Mutating an antibody Fv against a sensor histidine kinase

The starting design was an antibody Fv of 229 residues with no reliably predicted position on its target, a PAS/PAC sensor hybrid histidine kinase from Pseudomonadota (possibly just one domain of it). All structures and binding effects here were computed, not measured.

Target sequence: MVLVVEDEAIVRTLVVDQLRELGYHVLQAADGPEGVDILNSSQVINLLLTDIGLPGMNGRLVAQAGRTCRPDLPILFMTGYAETATQAAGFLEAGMGLITKPFEMEALAQRVRDTMTQAPLRAEAPSGPAKAPI

Starting design: VH: EVQLQESGPSLVKPSQTLSLTCSVTGDSSTLVYWNWIRKFPGNKLEYMGYIFFEEYTRYNPSLKSRISITRDTSKNQYYLQLNSVTTEDTATYYCARRIILGGFEYWGQGTTLTVSS VL: DVLMTQTPLSLPVSLGDQASISCRSSQSLLRGNGNNYLEWYLQKPGQSPKLLIYKGSNRASGVPDRFSGSGSGTDFTLKISRVEAEDLGVYYCFQSYTDTWTFGAGTKLELK

Predicted starting complex, target first:
């Protein structure tokens, strides 16, 4: 189960479609507060994929909220800016990754797998990255 | 149980800065909005703003040039600063705790501030 | 800014009456997650405001079932099936949809 937080509807649709083609169940949010709402719920979330450059509540704050309620949550940041990517490298923690837009489906698939397998494990999950039921 | 209590002056002169403290007890949650709300004479409620975590703030646009909300997590306190007050800022001030979709479940008792020479 | 219009502004009642208060927003408060970002509050004389309803229709903990919230999008209603003396006070709707949260003007529920 992947939560996608992206404010641009066209980009959000493309990312969600790509993830569903790869076999993931996907939840989506159009802004930071909506994303935090889902993270603060009982929903099973195996990966947060968030744009850093969200207007208002940015992706760093969404990630911080996600790690507050889900300490082992794998997080993949999306960015379209070289300057933002440099700043993001300064706050990436264990289990966090970065991908630069635009990206191809193969790059997305690899980064998602890499980020999910690098996440700290407190207890083994019963399913691999491709089979996270709700 | 979560408890909030406002403290600060009850009387301030025009052009001065109002400073209020909200003291929080009984809460270990970190994923909450820490808010200030005021009620004017005549029963109008005005949402003033919040702080989320220690740095993310949002303010009512009508107050944006005068308001500052800050938080000291080590003291379990957060603060309201309102600059350049006038008699129109006379109100009862409340602090309130909120989760995103749960509403303001916990309120302080309120503190009445009069702005008068 | 989202304009929140409450009607009526004053609602005189007898104990035991039904009461109905309307809140209309200048834009939809329904997000794609299916939730309405609208709440109802009651402030009794000498007390702090108290949450009654969140998400448009969910009763907060400890709120009697004579209170109900309904509506979606732009039009919301708070109903009290049988008004009791403890229900008197000022009712406010509130939106948390936008970056600038706002209250309605209030509806004073008072005895005839």
């Amino acid at each position: 189960m992947v939560l996608v937080v992206e404010d641009e509807a066209i980009v959000r649709t493309l990312v969600v479609d790509q993830l569903r083609e790869l076999g993931y169940h996907v939840l989506q949010a159009a802004d930071g507060p909506e994303g935090v709402d889902i993270l603060n719920s009982s929903q099973v979330i195996n990966l947060l994929l968030t744009d850093i450059g969200l207007p208002g509540m940015n992706g760093r704050l969404v990630a911080q909220a996600g790690r507050t309620c889900r300490p082992d949550l794998p997080i993949l940041f999306m960015t379209g800016y070289a300057e933002t990517a440099t700043q993001a490298a300064g706050f990436l923690e264990a289990g966090m990754g970065l991908i630069t837009k635009p990206f191809e489906m193969e790059a997305l698939a690899q980064r998602v797998r890499d980020t999910m397998t690098q996440a700290p494990l407190r207890a083994e999950a019963p399913s691999g990255p491709a089979k996270a039921p709700i | 149980e979560v408890q909030l209590q406002e403290s600060g002056p009850s009387l301030v002169k025009p052009s001065q800065t109002l400073s209020l403290t909200c003291s929080v007890t009984g809460d270990s949650s970190t994923l909450v909005y820490w808010n200030w709300i005021r009620k004017f004479p005549g029963n109008k409620l005005e949402y003033m703003g919040y702080i989320f975590f220690e740095e993310y703030t949002r303010y009512n646009p009508s107050l944006k040039s005068r308001i500052s909300i800050t938080r000291d997590t080590s003291k379990n306190q957060y603060y309201l600063q309102l600059n350049s007050v006038t008699t129109e800022d006379t109100a009862t001030y409340y602090c309130a705790r909120r989760i995103i979709l749960g509403g303001f479940e916990y309120w302080g008792q309120g503190t009445t501030l009069t702005v008068s020479s | 800014d989202v304009l929140m219009t409450q009607t009526p502004l004053s609602l005189p009642v007898s104990l035991g009456d039904q009461a109905s208060i309307s809140c209309r927003s200048s834009q939809s408060l329904l997000r794609g997650n299916g939730n309405n970002y609208l709440e109802w509050y009651l402030q009794k004389p000498g007390q702090s405001p108290k949450l009654l309803i969140y998400k448009g229709s969910n009763r907060a903990s400890g709120v009697p079932d004579r209170f109900s919230g309904s509506g979606s999008g732009t039009d919301f209603t708070l109903k009290i099936s049988r008004v009791e003396a403890e229900d008197l006070g000022v009712y406010y709707c509130f939106q948390s949809y936008t970056d600038t949260w706002t209250f309605g003007a209030g509806t004073k529920l008072e005895l005839k």

Heavy and light chain residues carry the prefixes H: and L:, and unprefixed residues belong to the target. Numbering is sequential along each chain and follows no antibody scheme.

The first trial changed F to H at position H:53 in CDR-H2 and Y to F at position L:37 in CDR-L1. Neither original residue had contacts that could be assigned. The pair was computed to be unfavorable. The variant's placement was also uncertain, leaving no structural explanation, and the starting design was retained.

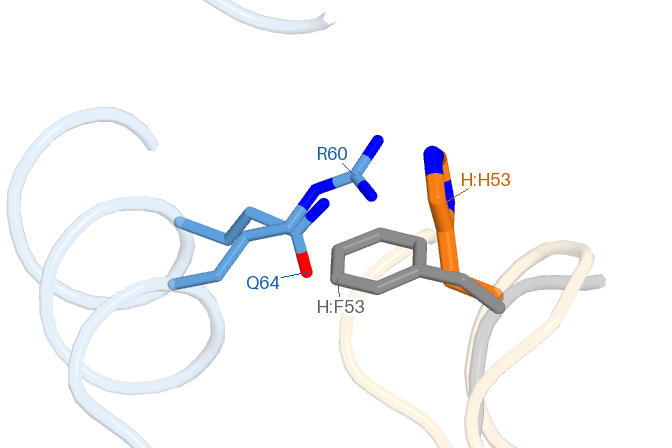
F to H at position H:53 near target R60 and Q64, with the old binder laid onto the new pose, the old side chain gray, the new one orange and target residues blue. In every panel, a dashed line is a polar contact in that particular model; the text goes by what most predictions agree on, which may be fewer bonds.

The second trial changed G to L at position L:32 in CDR-L1 and T to S at position L:98 in CDR-L3, again with no known contacts to lose. The predicted effect was positive, and both mutations were kept. The Fv now had a defined position, with L:L32 against R12 and A30 and its backbone hydrogen-bonded to E34, while L:S98 made no lasting contact. Leucine may have supplied a nonpolar anchor that glycine could not, although neither mutation was tested alone.

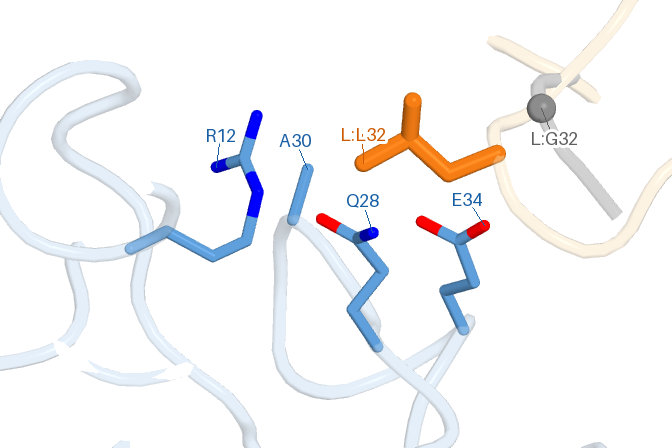
G to L at position L:32, with target R12, Q28, A30 and E34.

The third trial combined L to P at position H:101 in CDR-H3 with R to H at position L:31 in CDR-L1. The leucine had rested on D37, and the arginine had formed salt bridges with D31 and E34. Relative to the best design so far, the predicted effect was strongly negative, and the Fv could no longer be placed reliably. Proline restricts the backbone and histidine is mostly uncharged, so either could have been responsible.

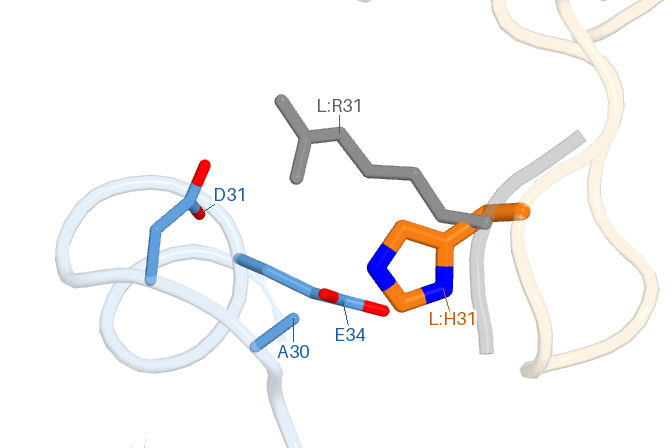
R to H at position L:31 near target A30, D31 and E34, with the variant laid onto the earlier design's pose.

In the fourth trial, N became S at position L:33 in CDR-L1, where the backbone had hydrogen-bonded to E34. This was computed to be favorable and was carried forward. The serine only brushed Q28 and E34, so the contacts did not explain the gain.

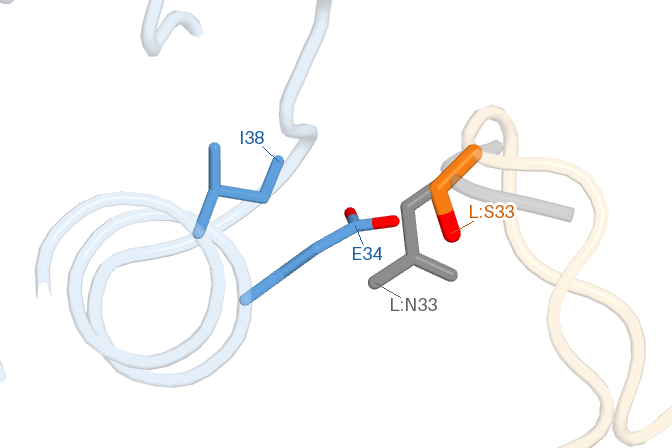
N to S at position L:33, with target E34 and I38.

The fifth trial paired F to Y at position H:53 with Y to R at position L:37. The phenylalanine had lain against helical L61, Q64 and A65, and the tyrosine had grazed E34 and D37. The pair was computed to be highly unfavorable, with no dependable binding position, and was discarded. A hydroxyl might have fitted poorly against the helix, or arginine might have been a poor substitute for the ring despite the nearby acids.

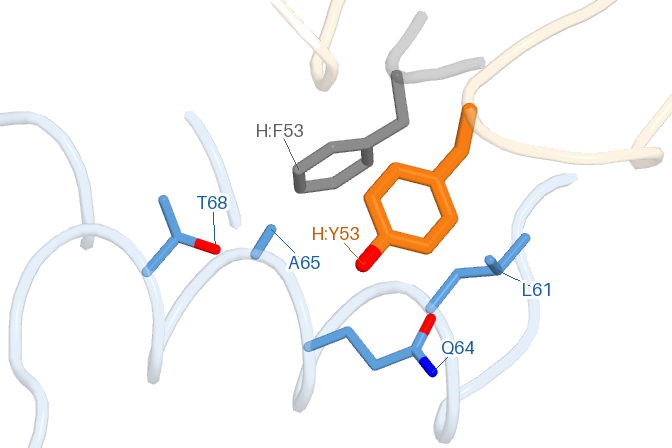
F to Y at position H:53, with target L61, Q64, A65 and T68.

The sixth trial changed only F to Y at position H:52 in CDR-H2, whose ring had sat among V36, M57, L61 and A65. The predicted effect was strongly negative, and the placement became uncertain. Tyrosine adds only a hydroxyl, which suggested that this hydrophobic patch had no room or no hydrogen-bonding partner for one.

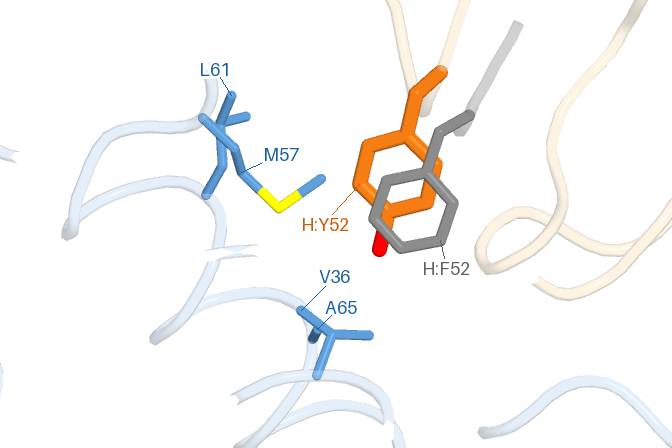
F to Y at position H:52, with target V36, M57, L61 and A65.

The seventh trial made R to H at position L:31 on its own, replacing the arginine that bridged D31 and E34. It was computed to be highly unfavorable and left the Fv without a settled position. This mutation was therefore damaging even without the proline, probably because histidine lacks the reach and steady positive charge to engage both carboxylates.

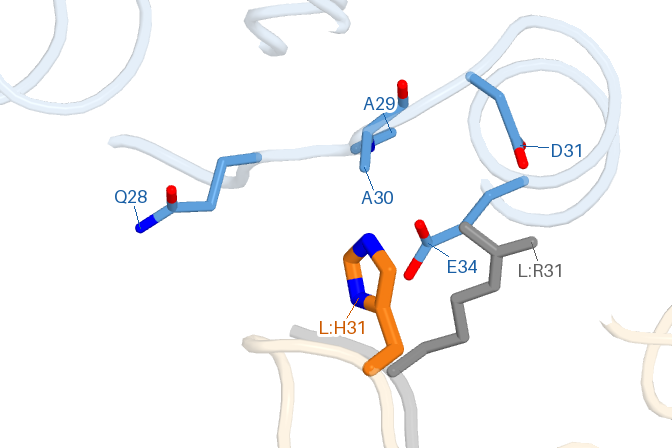
R to H at position L:31, with target Q28, A29, A30, D31 and E34.

The eighth trial changed R to L at position L:31, where the arginine had also lain along E34 while forming its salt bridges. The predicted effect was again strongly negative, with no trustworthy placement. Leucine offers nonpolar surface but no charge, so the results together pointed to charge pairing as the arginine's main contribution.

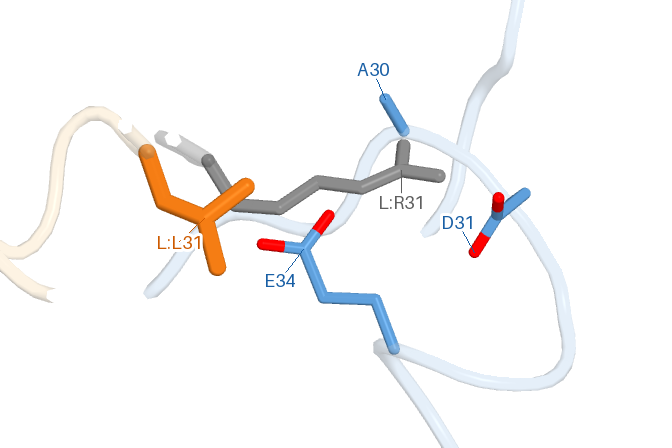
R to L at position L:31 near target A30, D31 and E34, with the variant laid onto the earlier design's pose.

The ninth trial changed L to F at position H:31 in CDR-H1. The leucine had nestled against N40, A65 and C69, all in helices. The mutation was computed to be highly unfavorable, and the complex lost its defined arrangement. A rigid aromatic ring was probably too large or the wrong shape for this space.

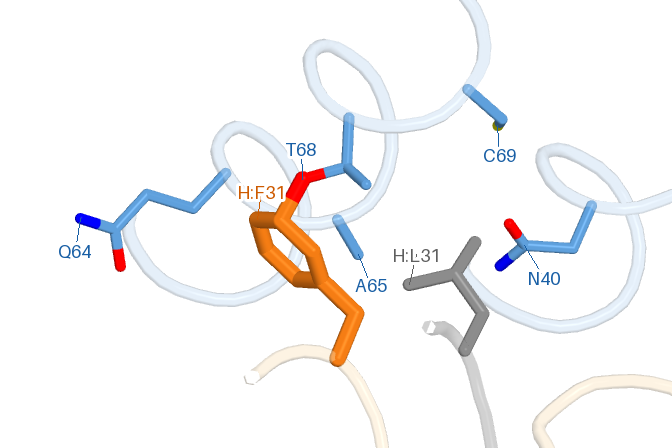
L to F at position H:31, with target N40, Q64, A65, T68 and C69.

In the tenth trial, T became I at position H:30 in CDR-H1, where the threonine had rested against T68. The predicted effect was negative, so threonine stayed. Isoleucine touched the same residue, and the contacts gave no clear reason for the decline.

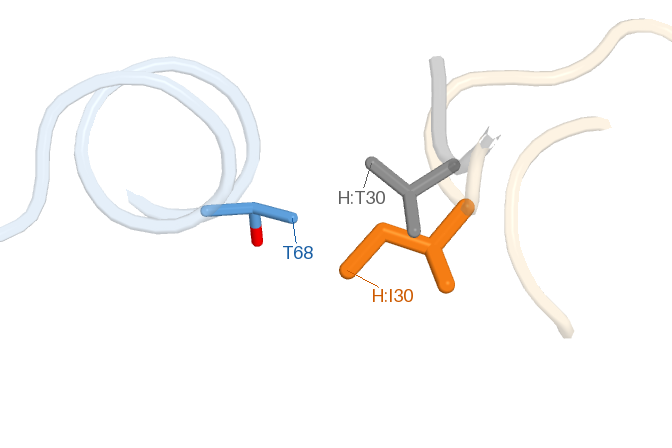
T to I at position H:30, with target T68.

The eleventh trial changed I to G at position H:100 and L to I at position H:101. Both CDR-H3 residues had pressed against D37. Together the mutations were computed to be favorable, and both entered the best design so far. H:I101 kept the contact with D37, while H:G100 only skimmed D37 and N40. Less nonpolar bulk beside a carboxylate, or a more flexible loop, may have helped, but the two contributions could not be separated.

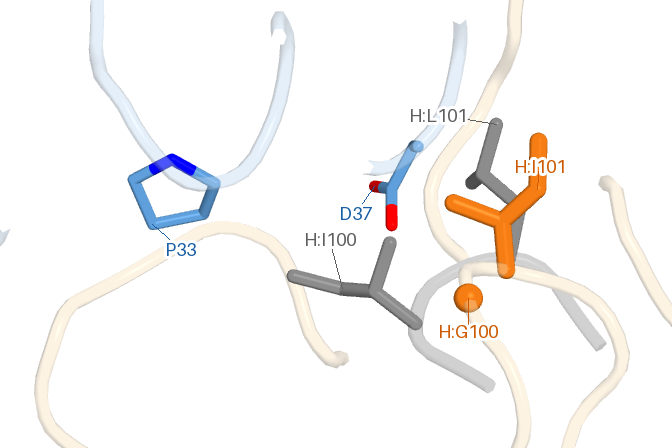
I to G at position H:100 and L to I at position H:101, with target P33 and D37.

The twelfth trial combined Y to M at position H:33 in CDR-H1 with F to Q at position H:53. The tyrosine had lightly touched P33, D37 and M57, and the phenylalanine had covered L61, Q64 and T68. The predicted effect was strongly negative, and no reliable placement remained. Two aromatic rings had given way to flexible side chains, and either loss could have loosened the fit.

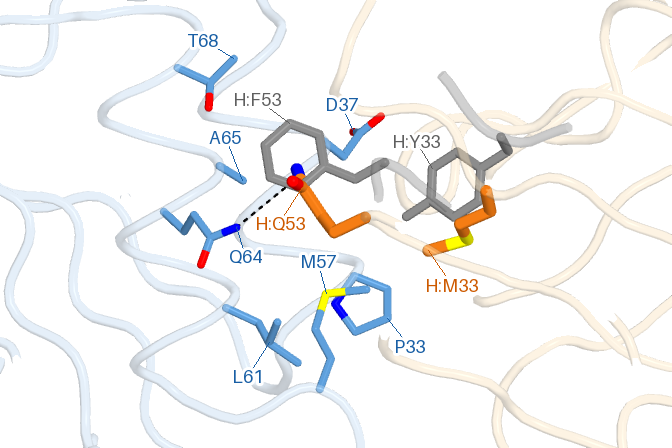
Y to M at position H:33 and F to Q at position H:53, with target P33, D37, M57, L61, Q64, A65 and T68.

The thirteenth trial changed R to E at position L:31 and L to E at position L:32. The arginine had paired with D31 and E34, while the leucine had lain across R12, Q28 and A30 with its backbone bonded to E34. This was computed to be highly unfavorable, and the Fv had no clear position. Repulsion from D31 and E34 was a likely cause, consistent with the other replacements of L:R31, though the lost leucine may also have mattered.

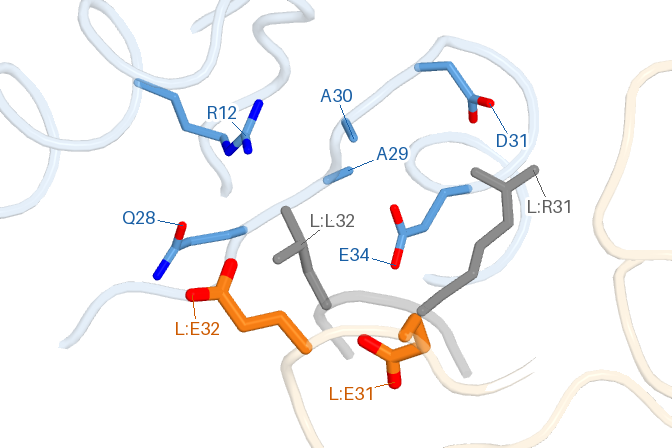
R to E at position L:31 and L to E at position L:32 near target R12, Q28, A29, A30, D31 and E34, with the variant laid onto the earlier design's pose.

The fourteenth trial made Y to F at position L:37 alone. In the best design so far, this tyrosine hydrogen-bonded to D37. The predicted effect was negative. Phenylalanine made no persistent contact, and although the backbone of H:I101 gained a hydrogen bond to D37, this apparently did not make up for the missing hydroxyl. A hydroxyl thus seemed useful beside an acid, in contrast to the one added on the hydrophobic patch at H:52.

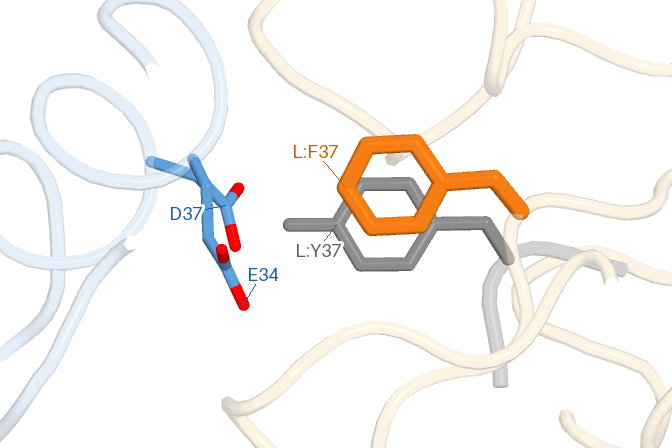
Y to F at position L:37, with target E34 and D37.

The fifteenth trial paired T to V at position H:30 with L to Y at position H:31. The threonine had grazed T68, and the leucine had fitted against N40, A65, T68 and C69. The pair was computed to be highly unfavorable. H:V30 had no stable contact, H:Y31 kept A65 and T68 but lost N40 and C69, and H:F53 came away from T68. Closer contact between H:Y33 and M57 and a backbone hydrogen bond from H:I101 to D37 did not compensate. The ring may have been unable to sit where leucine did, although the valine could share the blame.

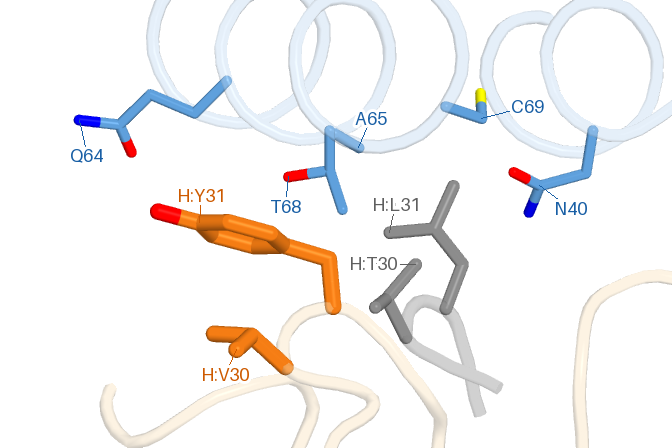
T to V at position H:30 and L to Y at position H:31, with target N40, Q64, A65, T68 and C69.

The sixteenth trial combined L to Y at position H:31 with Y to E at position H:56 in CDR-H2. The leucine had the same helical neighbors as before, and the tyrosine had lain on G56, M57 and L61, hydrogen-bonding to the backbone of M57. The predicted effect was strongly negative, and the placement was indeterminate. Glutamate seemed ill suited to that nonpolar surface, but an aromatic residue at H:31 could have been enough to explain the result.

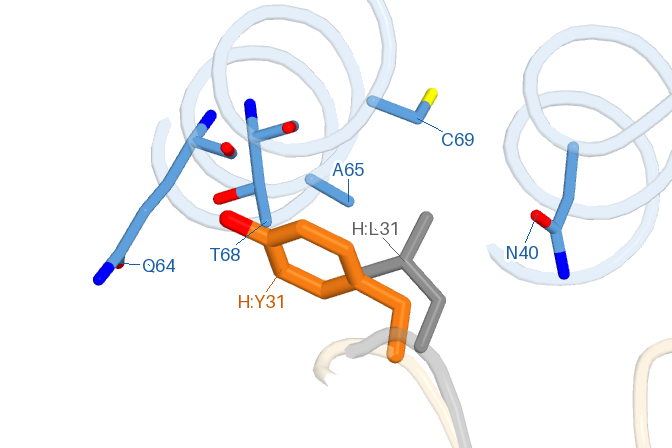
L to Y at position H:31 near target N40, Q64, A65, T68 and C69, with the variant laid onto the earlier design's pose.

The seventeenth trial changed E to M at position H:54 in CDR-H2, where the glutamate had made no consistent contact. This was computed to be favorable and was kept. Methionine touched L61 and Q64 only lightly, so the gain may have come partly from removing a charge at the edge of the hydrophobic patch.

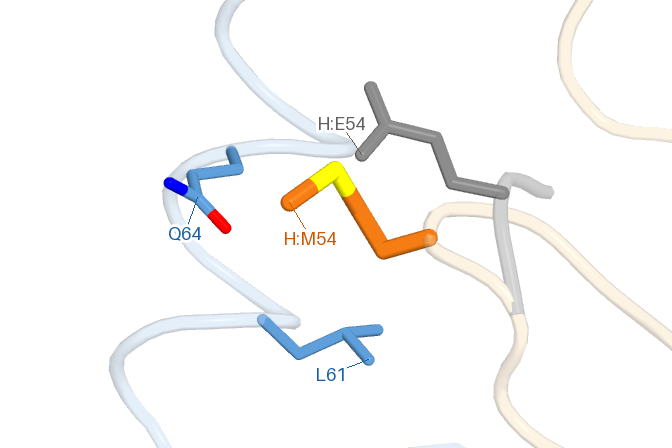
E to M at position H:54, with target L61 and Q64.

That variant was the best overall. It carried H:M54, H:G100, H:I101, L:L32, L:S33 and L:S98, and was computed to be far more favorable than the starting design, with moderate confidence in its modelled interface.

Final design: VH: EVQLQESGPSLVKPSQTLSLTCSVTGDSSTLVYWNWIRKFPGNKLEYMGYIFFMEYTRYNPSLKSRISITRDTSKNQYYLQLNSVTTEDTATYYCARRIGIGGFEYWGQGTTLTVSS VL: DVLMTQTPLSLPVSLGDQASISCRSSQSLLRLSGNNYLEWYLQKPGQSPKLLIYKGSNRASGVPDRFSGSGSGTDFTLKISRVEAEDLGVYYCFQSYSDTWTFGAGTKLELK

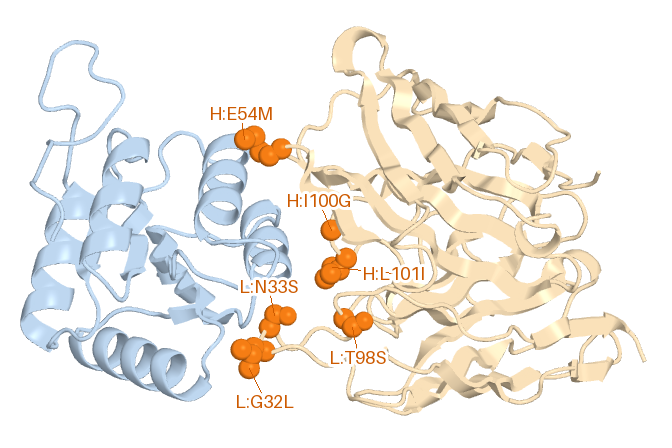
The whole final complex, with the target pale blue, the binder pale orange and the side chains that differ from the start as orange spheres.

Taken together, the predictions favored a binder that met two kinds of surface. On the largely nonpolar one, they favored phenylalanine at H:52 against V36, M57 and L61, leucine at H:31 against N40, A65 and C69, threonine at H:30 against T68, and methionine over glutamate at H:54. H:F53 on Q64, A65 and T68 and H:Y56 on the G56 and M57 loop also carried the interface, though neither was mutated alone.

On the acidic surface, the predictions favored arginine at L:31 for D31 and E34, and tyrosine at L:37 to hydrogen-bond with D37. The backbones of L:L32 and the small L:S33 both bonded to E34 in the final model, while the leucine side chain covered R12 and Q28 through A30. In CDR-H3, the favored pair was glycine at H:100 and isoleucine at H:101, the latter resting on D37. The predictions argued against losing the positive charge at L:31, placing aromatic rings at H:31, using isoleucine at H:30, adding a hydroxyl at H:52 or removing the one at L:37.